Student: The target is a NUDIX domain-containing protein from Propionibacteriales.

Target sequence: MTRTPRFRPAARAVVMDRDRRVLLVHFDFTRADLPTGLWACPGGGIDPGESPAQGVIRELTEELGLTIDDPGTPVWWKEHIFEMTAWDGQHDTFFFIEVDAFEPRPMFTEAELRAEHLDGMRWWDYEEIQSAQRRYDEGGLDSPGHVTFSPRRLGHLLDDLLAHGRPAEPLRLDPL

Starting minibinder: MKVKLDAIIDLADALGYELATLYDEDDDDNYYYALYREDGDREVMVAAYDEDGRPVDIAEALKFRRR

The two are predicted to dock like this:
């Protein structure tokens, strides 16, 4: 008898300012045998009873101090499979949020930030992201100065989004 | 230090690593999350974390088993 996979729902945001800078959050994993850190789109798990839009609004306030009314319709989604106690995989919904530049101010206390090992938030210039993407495309995880983005192909996804605008329906991302 | 669950999931996805749960032989409520890289026809554990997201030594995690 086959059961339906339990997918953890999550919502993420591409937060971009008027100069095409993208706000990413950094997590430090502090292991010598892993790539240094991960630069990810802000967001996280959707709470019970929340829509993806409600979840991303809450996460942006908590992580960045950013308050928005309406994130619009999603631009991307992806799923990936894993084996965790409560979940067989995750479904990510991505929103595209255009803002004026601001200084991120997470609602977390200093003790909570230390406990989360969230060690940075940074506006990335568009060309910085594209340069990092090209290095990955050429040399993979072994490239000099490798930067791990989540989603991994962030540079290509941004090029597509800016070239074609918001899609009529959210685009499915490849698993990697 | 503690690594947020979302970050572990994102790392596995971004690197193409398999993410799995390892259970204590004697206690199903005692488990670690582990990341694996493929190496030919086998897998190599590259990281492990407890339920609170704290790093765990791979040697210690290898005492636990997948179901």
């Amino acid at each position: 008898m086959t059961r339906t996979p339990r997918f953890r729902p999550a919502a993420r945001a591409v937060v971009m300012d008027r100069d095409r800078r993208v706000l990413l959050v950094h997590f430090d994993f502090t292991r010598a045998d892993l790539p240094t850190g991960l630069w990810a789109c802000p967001g996280g798990g959707i709470d019970p009873g929340e829509s993806p839009a409600q979840g991303v609004i809450r996460e942006l306030t908590e992580e960045l101090g950013l308050t928005i009314d309406d994130p619009g319709t999603p631009v991307w989604w992806k799923e990936h499979i894993f084996e965790m106690t409560a979940w067989d995989g995750q479904h990510d919904t991505f929103f595209f949020i255009e803002v004026d530049a601001f200084e991120p101010r997470p609602m977390f206390t200093e003790a909570e930030l230390r406990a989360e090992h969230l060690d940075g938030m940074r506006w990335w210039d568009y060309e910085e992201i594209q340069s990092a993407q090209r290095r990955y495309d050429e040399g993979g995880l072994d490239s000099p100065g490798h930067v791990t983005f989540s989603p991994r192909r962030l540079g290509h996804l941004l090029d597509d989004l800016l070239a074609h605008g918001r899609p009529a329906e959210p685009l499915r991302l490849d698993p990697l | 230090m503690k690594v947020k669950l979302d970050a572990i999931i994102d790392l596995a996805d971004a690197l193409g690593y398999e993410l799995a749960t390892l259970y204590d032989e004697d206690d199903d409520d005692n488990y670690y999350y582990a990341l694996y890289r493929e190496d030919g026809d086998r897998e190599v554990m590259v990281a492990a974390y407890d339920e609170d997201g704290r790093p765990v030594d791979i040697a210690e995690a290898l005492k636990f088993r997948r179901r």

All structures and outcomes here are computed predictions, not measurements. What does V3P/L19R do?

Tutor: The modelled interaction gets much weaker, and the binder has no reliable placement. Its Val3 has no steady contact to lose, but its Leu19 rests against the target's Phe82 and Met84 and pairs backbones with Glu83. Charged arginine probably suits that greasy patch poorly, though the proline may contribute.

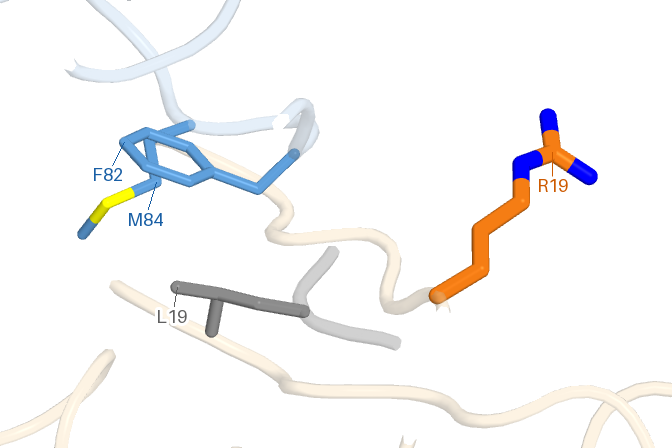
L19R overlaid on the earlier pose beside target Phe82 and Met84, with the old side chain gray, the new orange and target residues blue. Dashes in these pictures mark polar contacts in a single prediction; the text counts only contacts that most of the models share.

Student: And I9W/L15V?

Tutor: It is predicted to bind worse. In the binder's helix, Ile9 fits among the target's Arg8, His80, Phe82, Met84 and Gln90. Tryptophan reaches Trp87 but gives up His80, Phe82 and Met84, perhaps because it is too bulky. The shorter binder Val15 keeps target Leu141 and gains a backbone hydrogen bond to Arg152, but loses Pro35. Either replacement could be responsible.

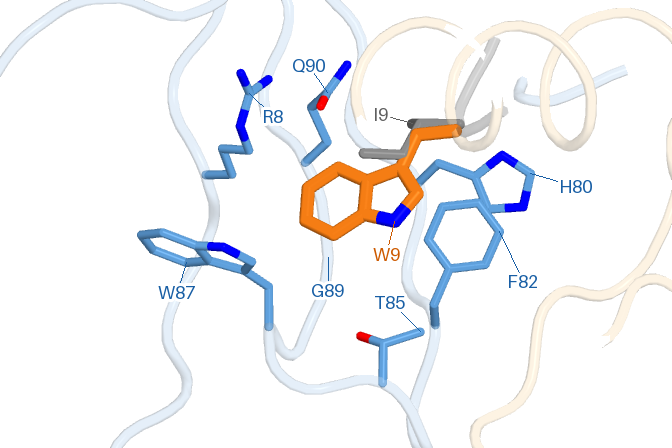
I9W with target Arg8, His80, Phe82, Trp87 and Gln90.

Student: What about V3S/R54E?

Tutor: The modelled interaction gets stronger, making this the reference. Neither old loop residue has a steady contact, while Ser3 grazes the target's Glu116 and Glu54 its Ala115. The binder's Met1 and Lys4 also gain contact with Glu116. The N-terminus may settle better, but neither replacement can be credited alone.

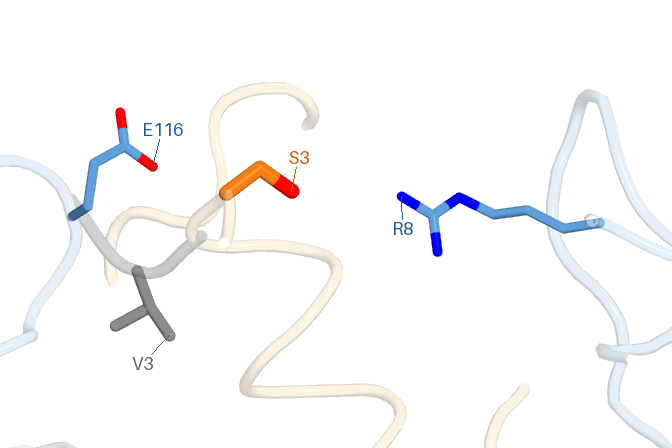
V3S near target Arg8 and Glu116, with the old binder overlaid on the new pose.

Student: How does D13H fare?

Tutor: It is predicted to bind far worse, with no dependable pose. The binder's helical Asp13 forms a salt bridge with the target's Lys78 and lies against His80. Histidine is larger and lacks the negative charge, so that pairing is probably an anchor.

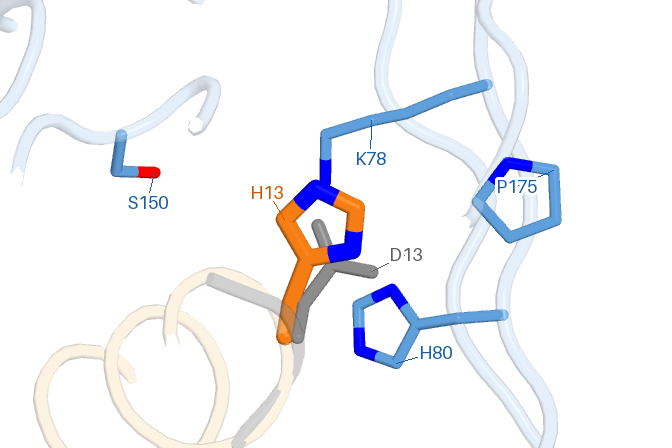
D13H overlaid on the earlier pose, near target Lys78 and His80.

Student: What happens with K4Y/L19P?

Tutor: The modelled interaction weakens sharply. Binder Tyr4 gains the target's Phe29 but loses the hydrogen bond from Lys4 to Ala115. Binder Pro19 touches target His80 and Phe82, yet loses Met84 and the backbone pairing with Glu83. Proline has no amide hydrogen to offer a neighboring strand, which makes it the likelier cause.

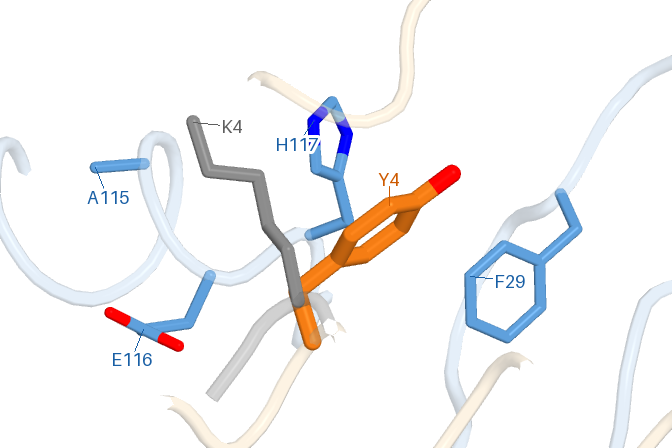
K4Y with target Phe29, Ala115, Glu116 and His117.

Student: And K2A/D10A?

Tutor: Predicted binding is about the same, so the reference stays. Binder Ala2 removes a positive charge near the target's Arg12, loses Phe27, and hydrogen-bonds through its backbone to Glu59 and Glu63. Binder Ala10 gives up a salt bridge to Arg12, but also escapes the like charge of target Asp92. The binder's Asp6 takes up Arg12, which may compensate.

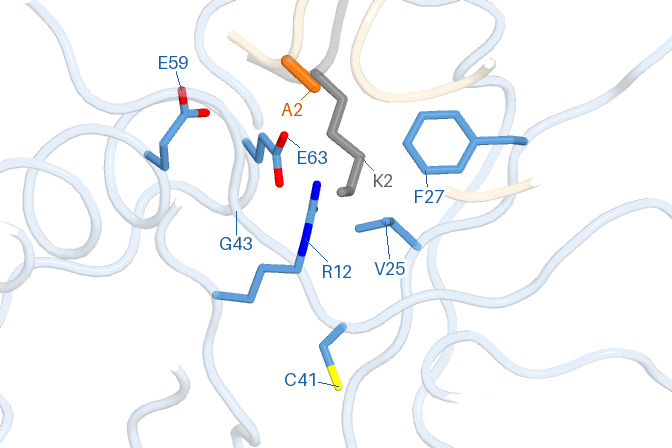
K2A with target Arg12, Phe27, Glu59 and Glu63.

Student: What does E18A do?

Tutor: The modelled interaction hardly changes. The binder's strand residue Glu18 sits near the target's Glu83, and alanine makes no steady contact. Removing that repulsion brings no clear gain, so it probably costs little.

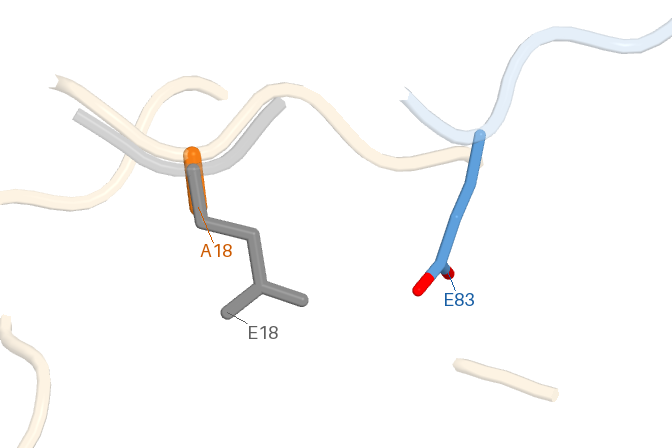
E18A beside target Glu83.

Student: And L19A?

Tutor: This candidate is predicted to bind much worse. Binder Ala19 keeps the backbone pairing with target Glu83 and still touches Met84, but no longer reaches Phe82. The binder's Ile9 loses Met84 too. Since this replacement comes alone, it suggests that strand pairing needs the support of a substantial hydrophobic side chain.

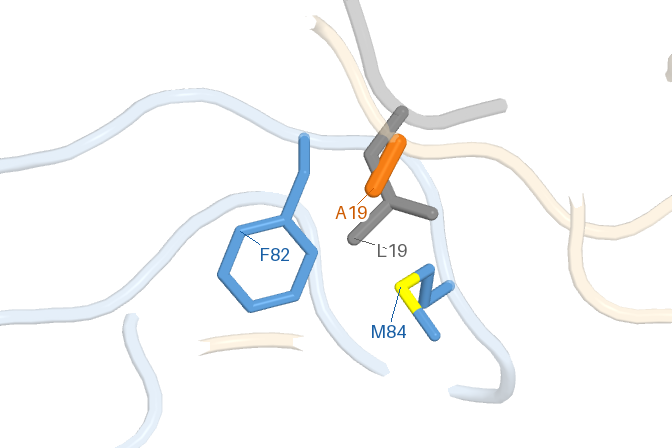
L19A with target Phe82 and Met84.

Student: What about G53V?

Tutor: The modelled interaction gets far weaker, and no trustworthy pose emerges. The binder's Gly53 only brushes the target's His117, so contacts do not explain this. The loop may need a backbone shape that glycine adopts easily and branched valine resists.

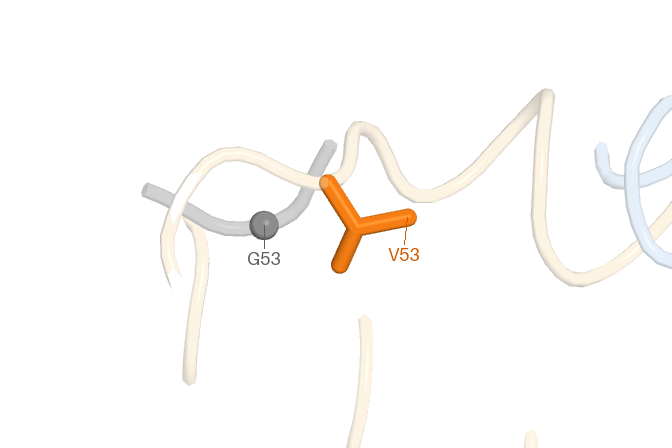
G53V overlaid on the earlier pose, with no target residue close enough to draw.

Student: How does Y49F fare?

Tutor: It is predicted to bind better and becomes the reference. Tyr49, on the binder's third strand, only skims the target's Phe29 and Leu34, whereas phenylalanine settles against Ala32. Binder Pro55 also meets Ala32, and Glu54 gains a salt bridge to target Arg31. Dropping the hydroxyl plausibly lets the ring sit more comfortably by this largely nonpolar loop.

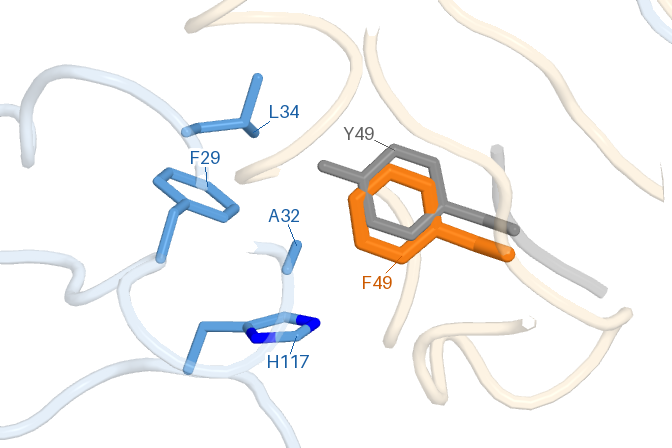
Y49F with target Phe29, Ala32, Leu34 and His117.

Student: And K2G/E18R?

Tutor: Predicted binding stays roughly level. In this reference, binder Lys2 has a salt bridge to target Glu63 and touches Phe27 and Leu118, but lies near the positive Arg12. Glycine trades these for a backbone hydrogen bond to Arg8. Binder Arg18 finds no steady partner despite the target's Glu83. Neither original side chain seems essential.

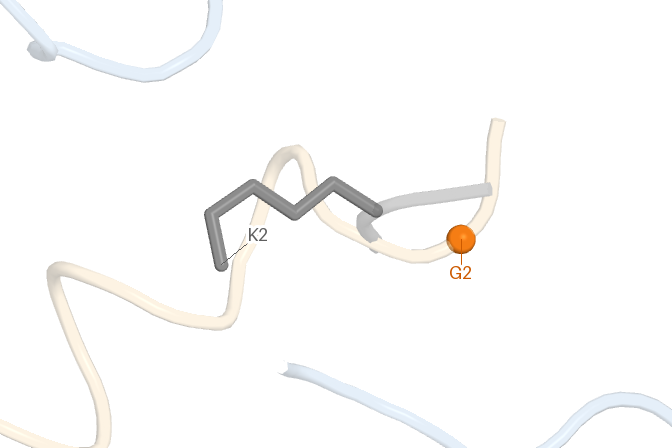
K2G with the old binder overlaid on the new pose and no target residue close enough to draw.

Student: What happens with D10L/A20V?

Tutor: The modelled interaction strengthens, and both replacements enter the reference. Binder Leu10 lies against the target's Arg12 in place of the salt bridge, and the repulsion from Asp92 disappears. Binder Val20 touches target Glu83 as alanine does, and valine generally favors strands. Either shedding an awkward charge or firming the strand could explain the gain.

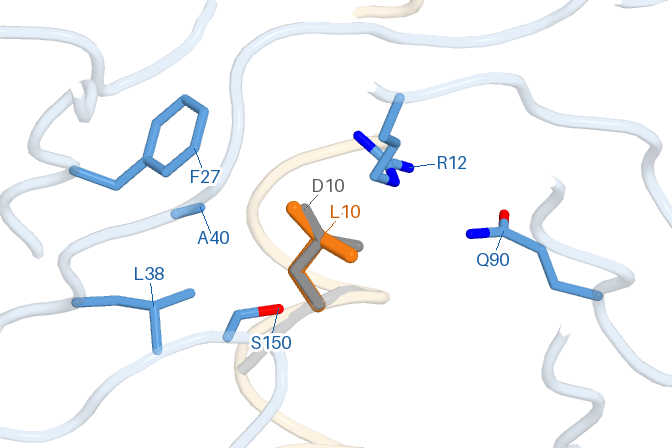
D10L with target Arg12, Phe27, Leu38 and Ala40.

Student: What about L15F/D57P?

Tutor: It is predicted to bind about as well as the reference. Binder Phe15 keeps leucine's contacts with target Thr36, Leu141 and Thr148 and adds Leu38, so there seems to be room for a ring. Binder position 57 has no steady contact either way.

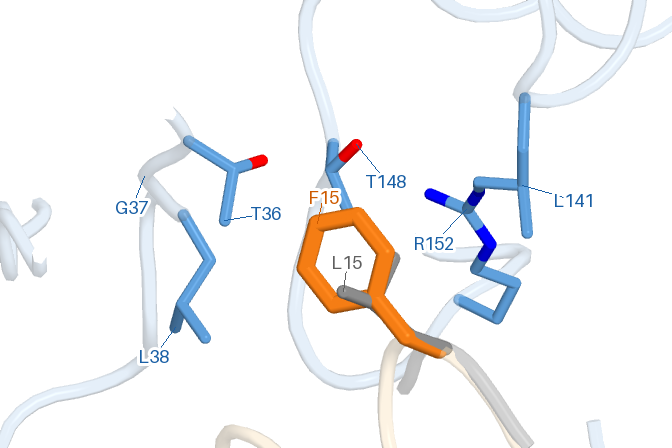
L15F with target Thr36, Leu38, Leu141 and Thr148.

Student: And L15Y/E54A?

Tutor: The modelled interaction is essentially unchanged. Binder Tyr15 holds leucine's contacts and adds hydrogen bonds to the target's Thr148 and the backbone of Gly37. Binder Ala54 loses the salt bridge to target Arg31. The effects may cancel, or both may be small.

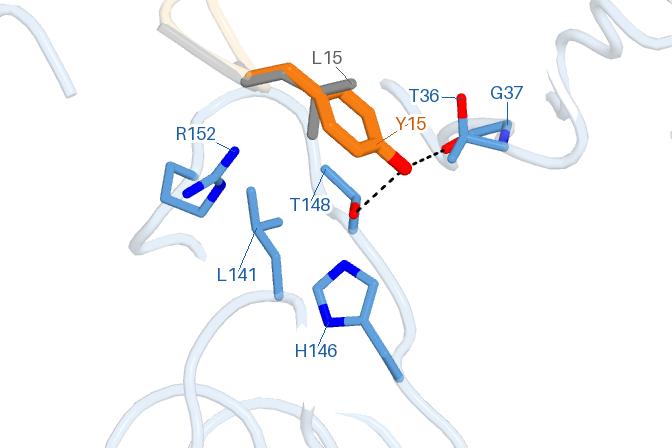
L15Y with target Thr36, Gly37, Leu141 and Thr148.

Student: How does Y33T/P55I fare?

Tutor: This candidate is predicted to bind worse. Tyr33, on the binder's second strand, covers the target's Met84 and Thr85 and hydrogen-bonds to Thr85; threonine keeps only Met84. Binder Ile55 retains proline's partners, target Arg31, Ala32 and His117, but neighboring binder Phe49 loses the latter two. Shorter reach or an altered loop could each be the cause.

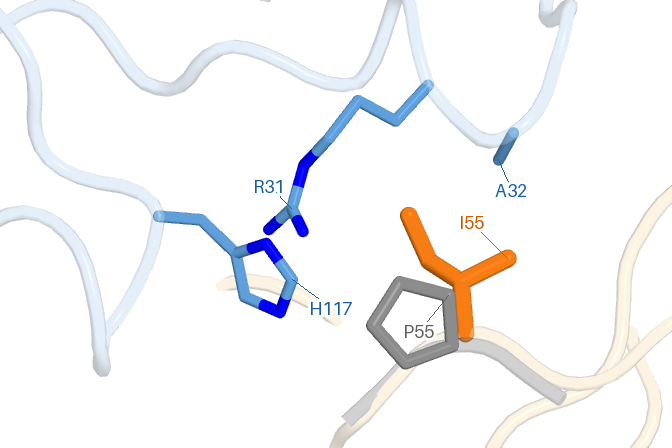
P55I with target Arg31, Ala32 and His117.

Student: What does A7S/L10F do?

Tutor: The modelled interaction gets weaker. Binder Ser7 keeps the target's Phe27 and Phe29, loses His117, and hydrogen-bonds to the backbone of Glu116. Binder Phe10 leaves target Arg12 for Phe27, Phe29, Leu38, Ala40 and Ser150. Despite that broader contact, the ring may crowd the helix, or polar serine may suit its aromatic neighbors poorly.

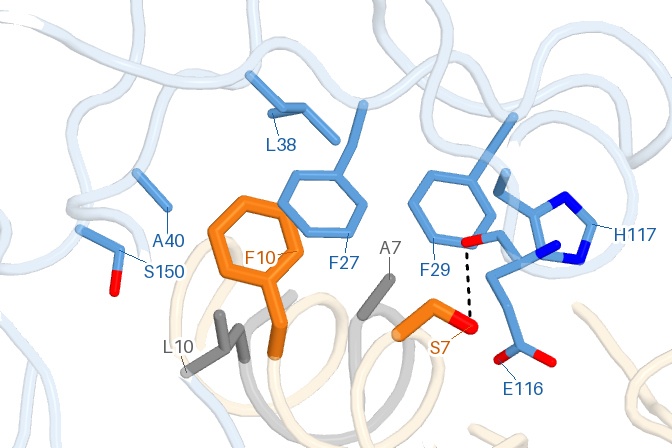
L10F and A7S with target Phe27, Phe29, Leu38, Glu116 and Ser150.

Student: And A7L/V20T?

Tutor: Predicted binding gets worse. Binder Leu7 keeps alanine's contacts and adds target Glu116, while Thr20 hydrogen-bonds to target Glu83. However, the binder's Phe49 and Gly53 both lose the target's His117. Leucine may displace them, though the threonine cannot be ruled out.

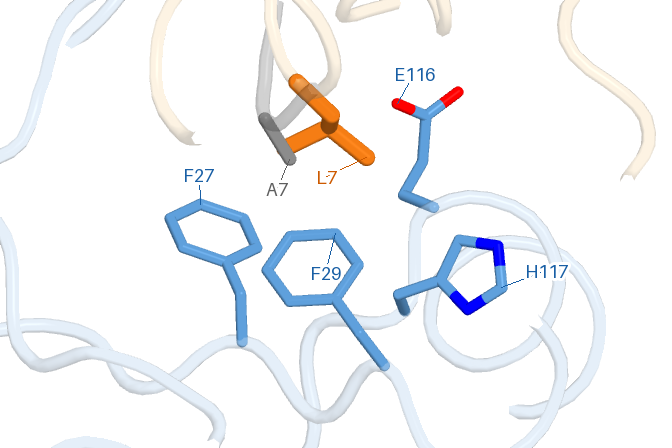
A7L with target Phe27, Phe29, Glu116 and His117.

Student: What about L5E/L15F?

Tutor: The modelled interaction stays much the same, and the reference stands. Binder Glu5 touches the target's Met84 as leucine does, presumably through its carbon stem. Binder Phe15 again adds target Leu38 without a clear benefit.

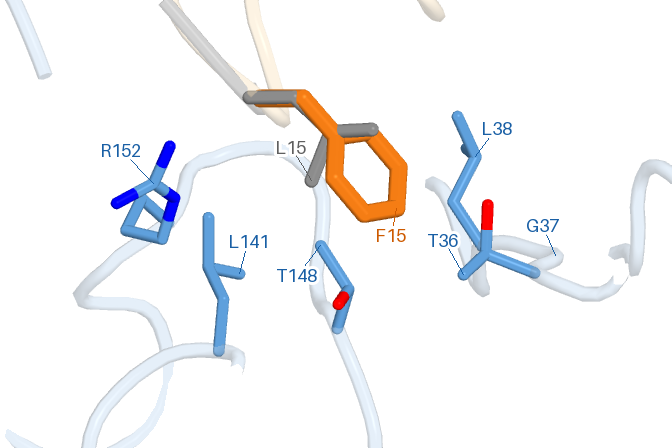
L15F with target Thr36, Leu38, Leu141 and Thr148.

Student: Which design comes out best overall?

Tutor: The one carrying V3S/D10L/A20V/Y49F/R54E. It is predicted to bind far better than the starting design, with a confidently modelled interface.

Final sequence: MKSKLDAIILLADALGYELVTLYDEDDDDNYYYALYREDGDREVMVAAFDEDGEPVDIAEALKFRRR

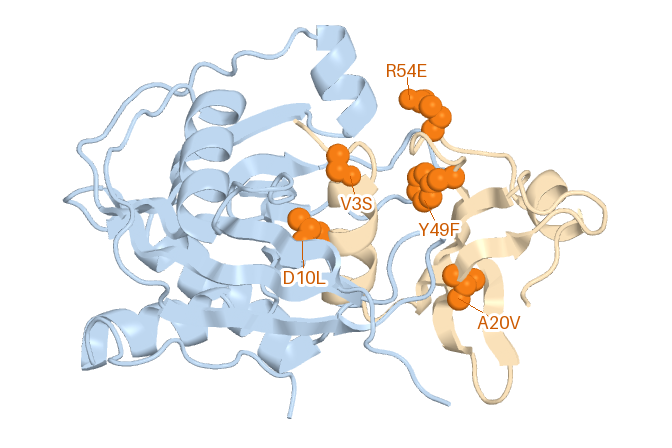
The whole final complex, with the target pale blue, the binder pale orange and side chains that differ from the start as orange spheres.

Student: So what does this target want from a binder?

Tutor: The predictions favor hydrophobic cover for the target's Phe82 and Met84, supplied by binder Leu19 and probably Ile9, alongside a strand that pairs with target Glu83. They favor an acid at binder position 13 facing Lys78, phenylalanine at 49 by the target's Ala32, and glycine at 53.

With less certainty, since these replacements come in pairs, they favor small Ala7 against target Phe27 and Phe29, Leu10 by Arg12, Val20 in the strand and Tyr33 reaching Thr85. Binder position 15 accepts leucine or an aromatic ring against target Leu141, while 2, 5, 18 and 57 look tolerant.

The predictions argue against shrinking Leu19 or replacing Asp13 or Gly53, and probably against proline or charge at 19 and extra bulk at 7, 9 or 10.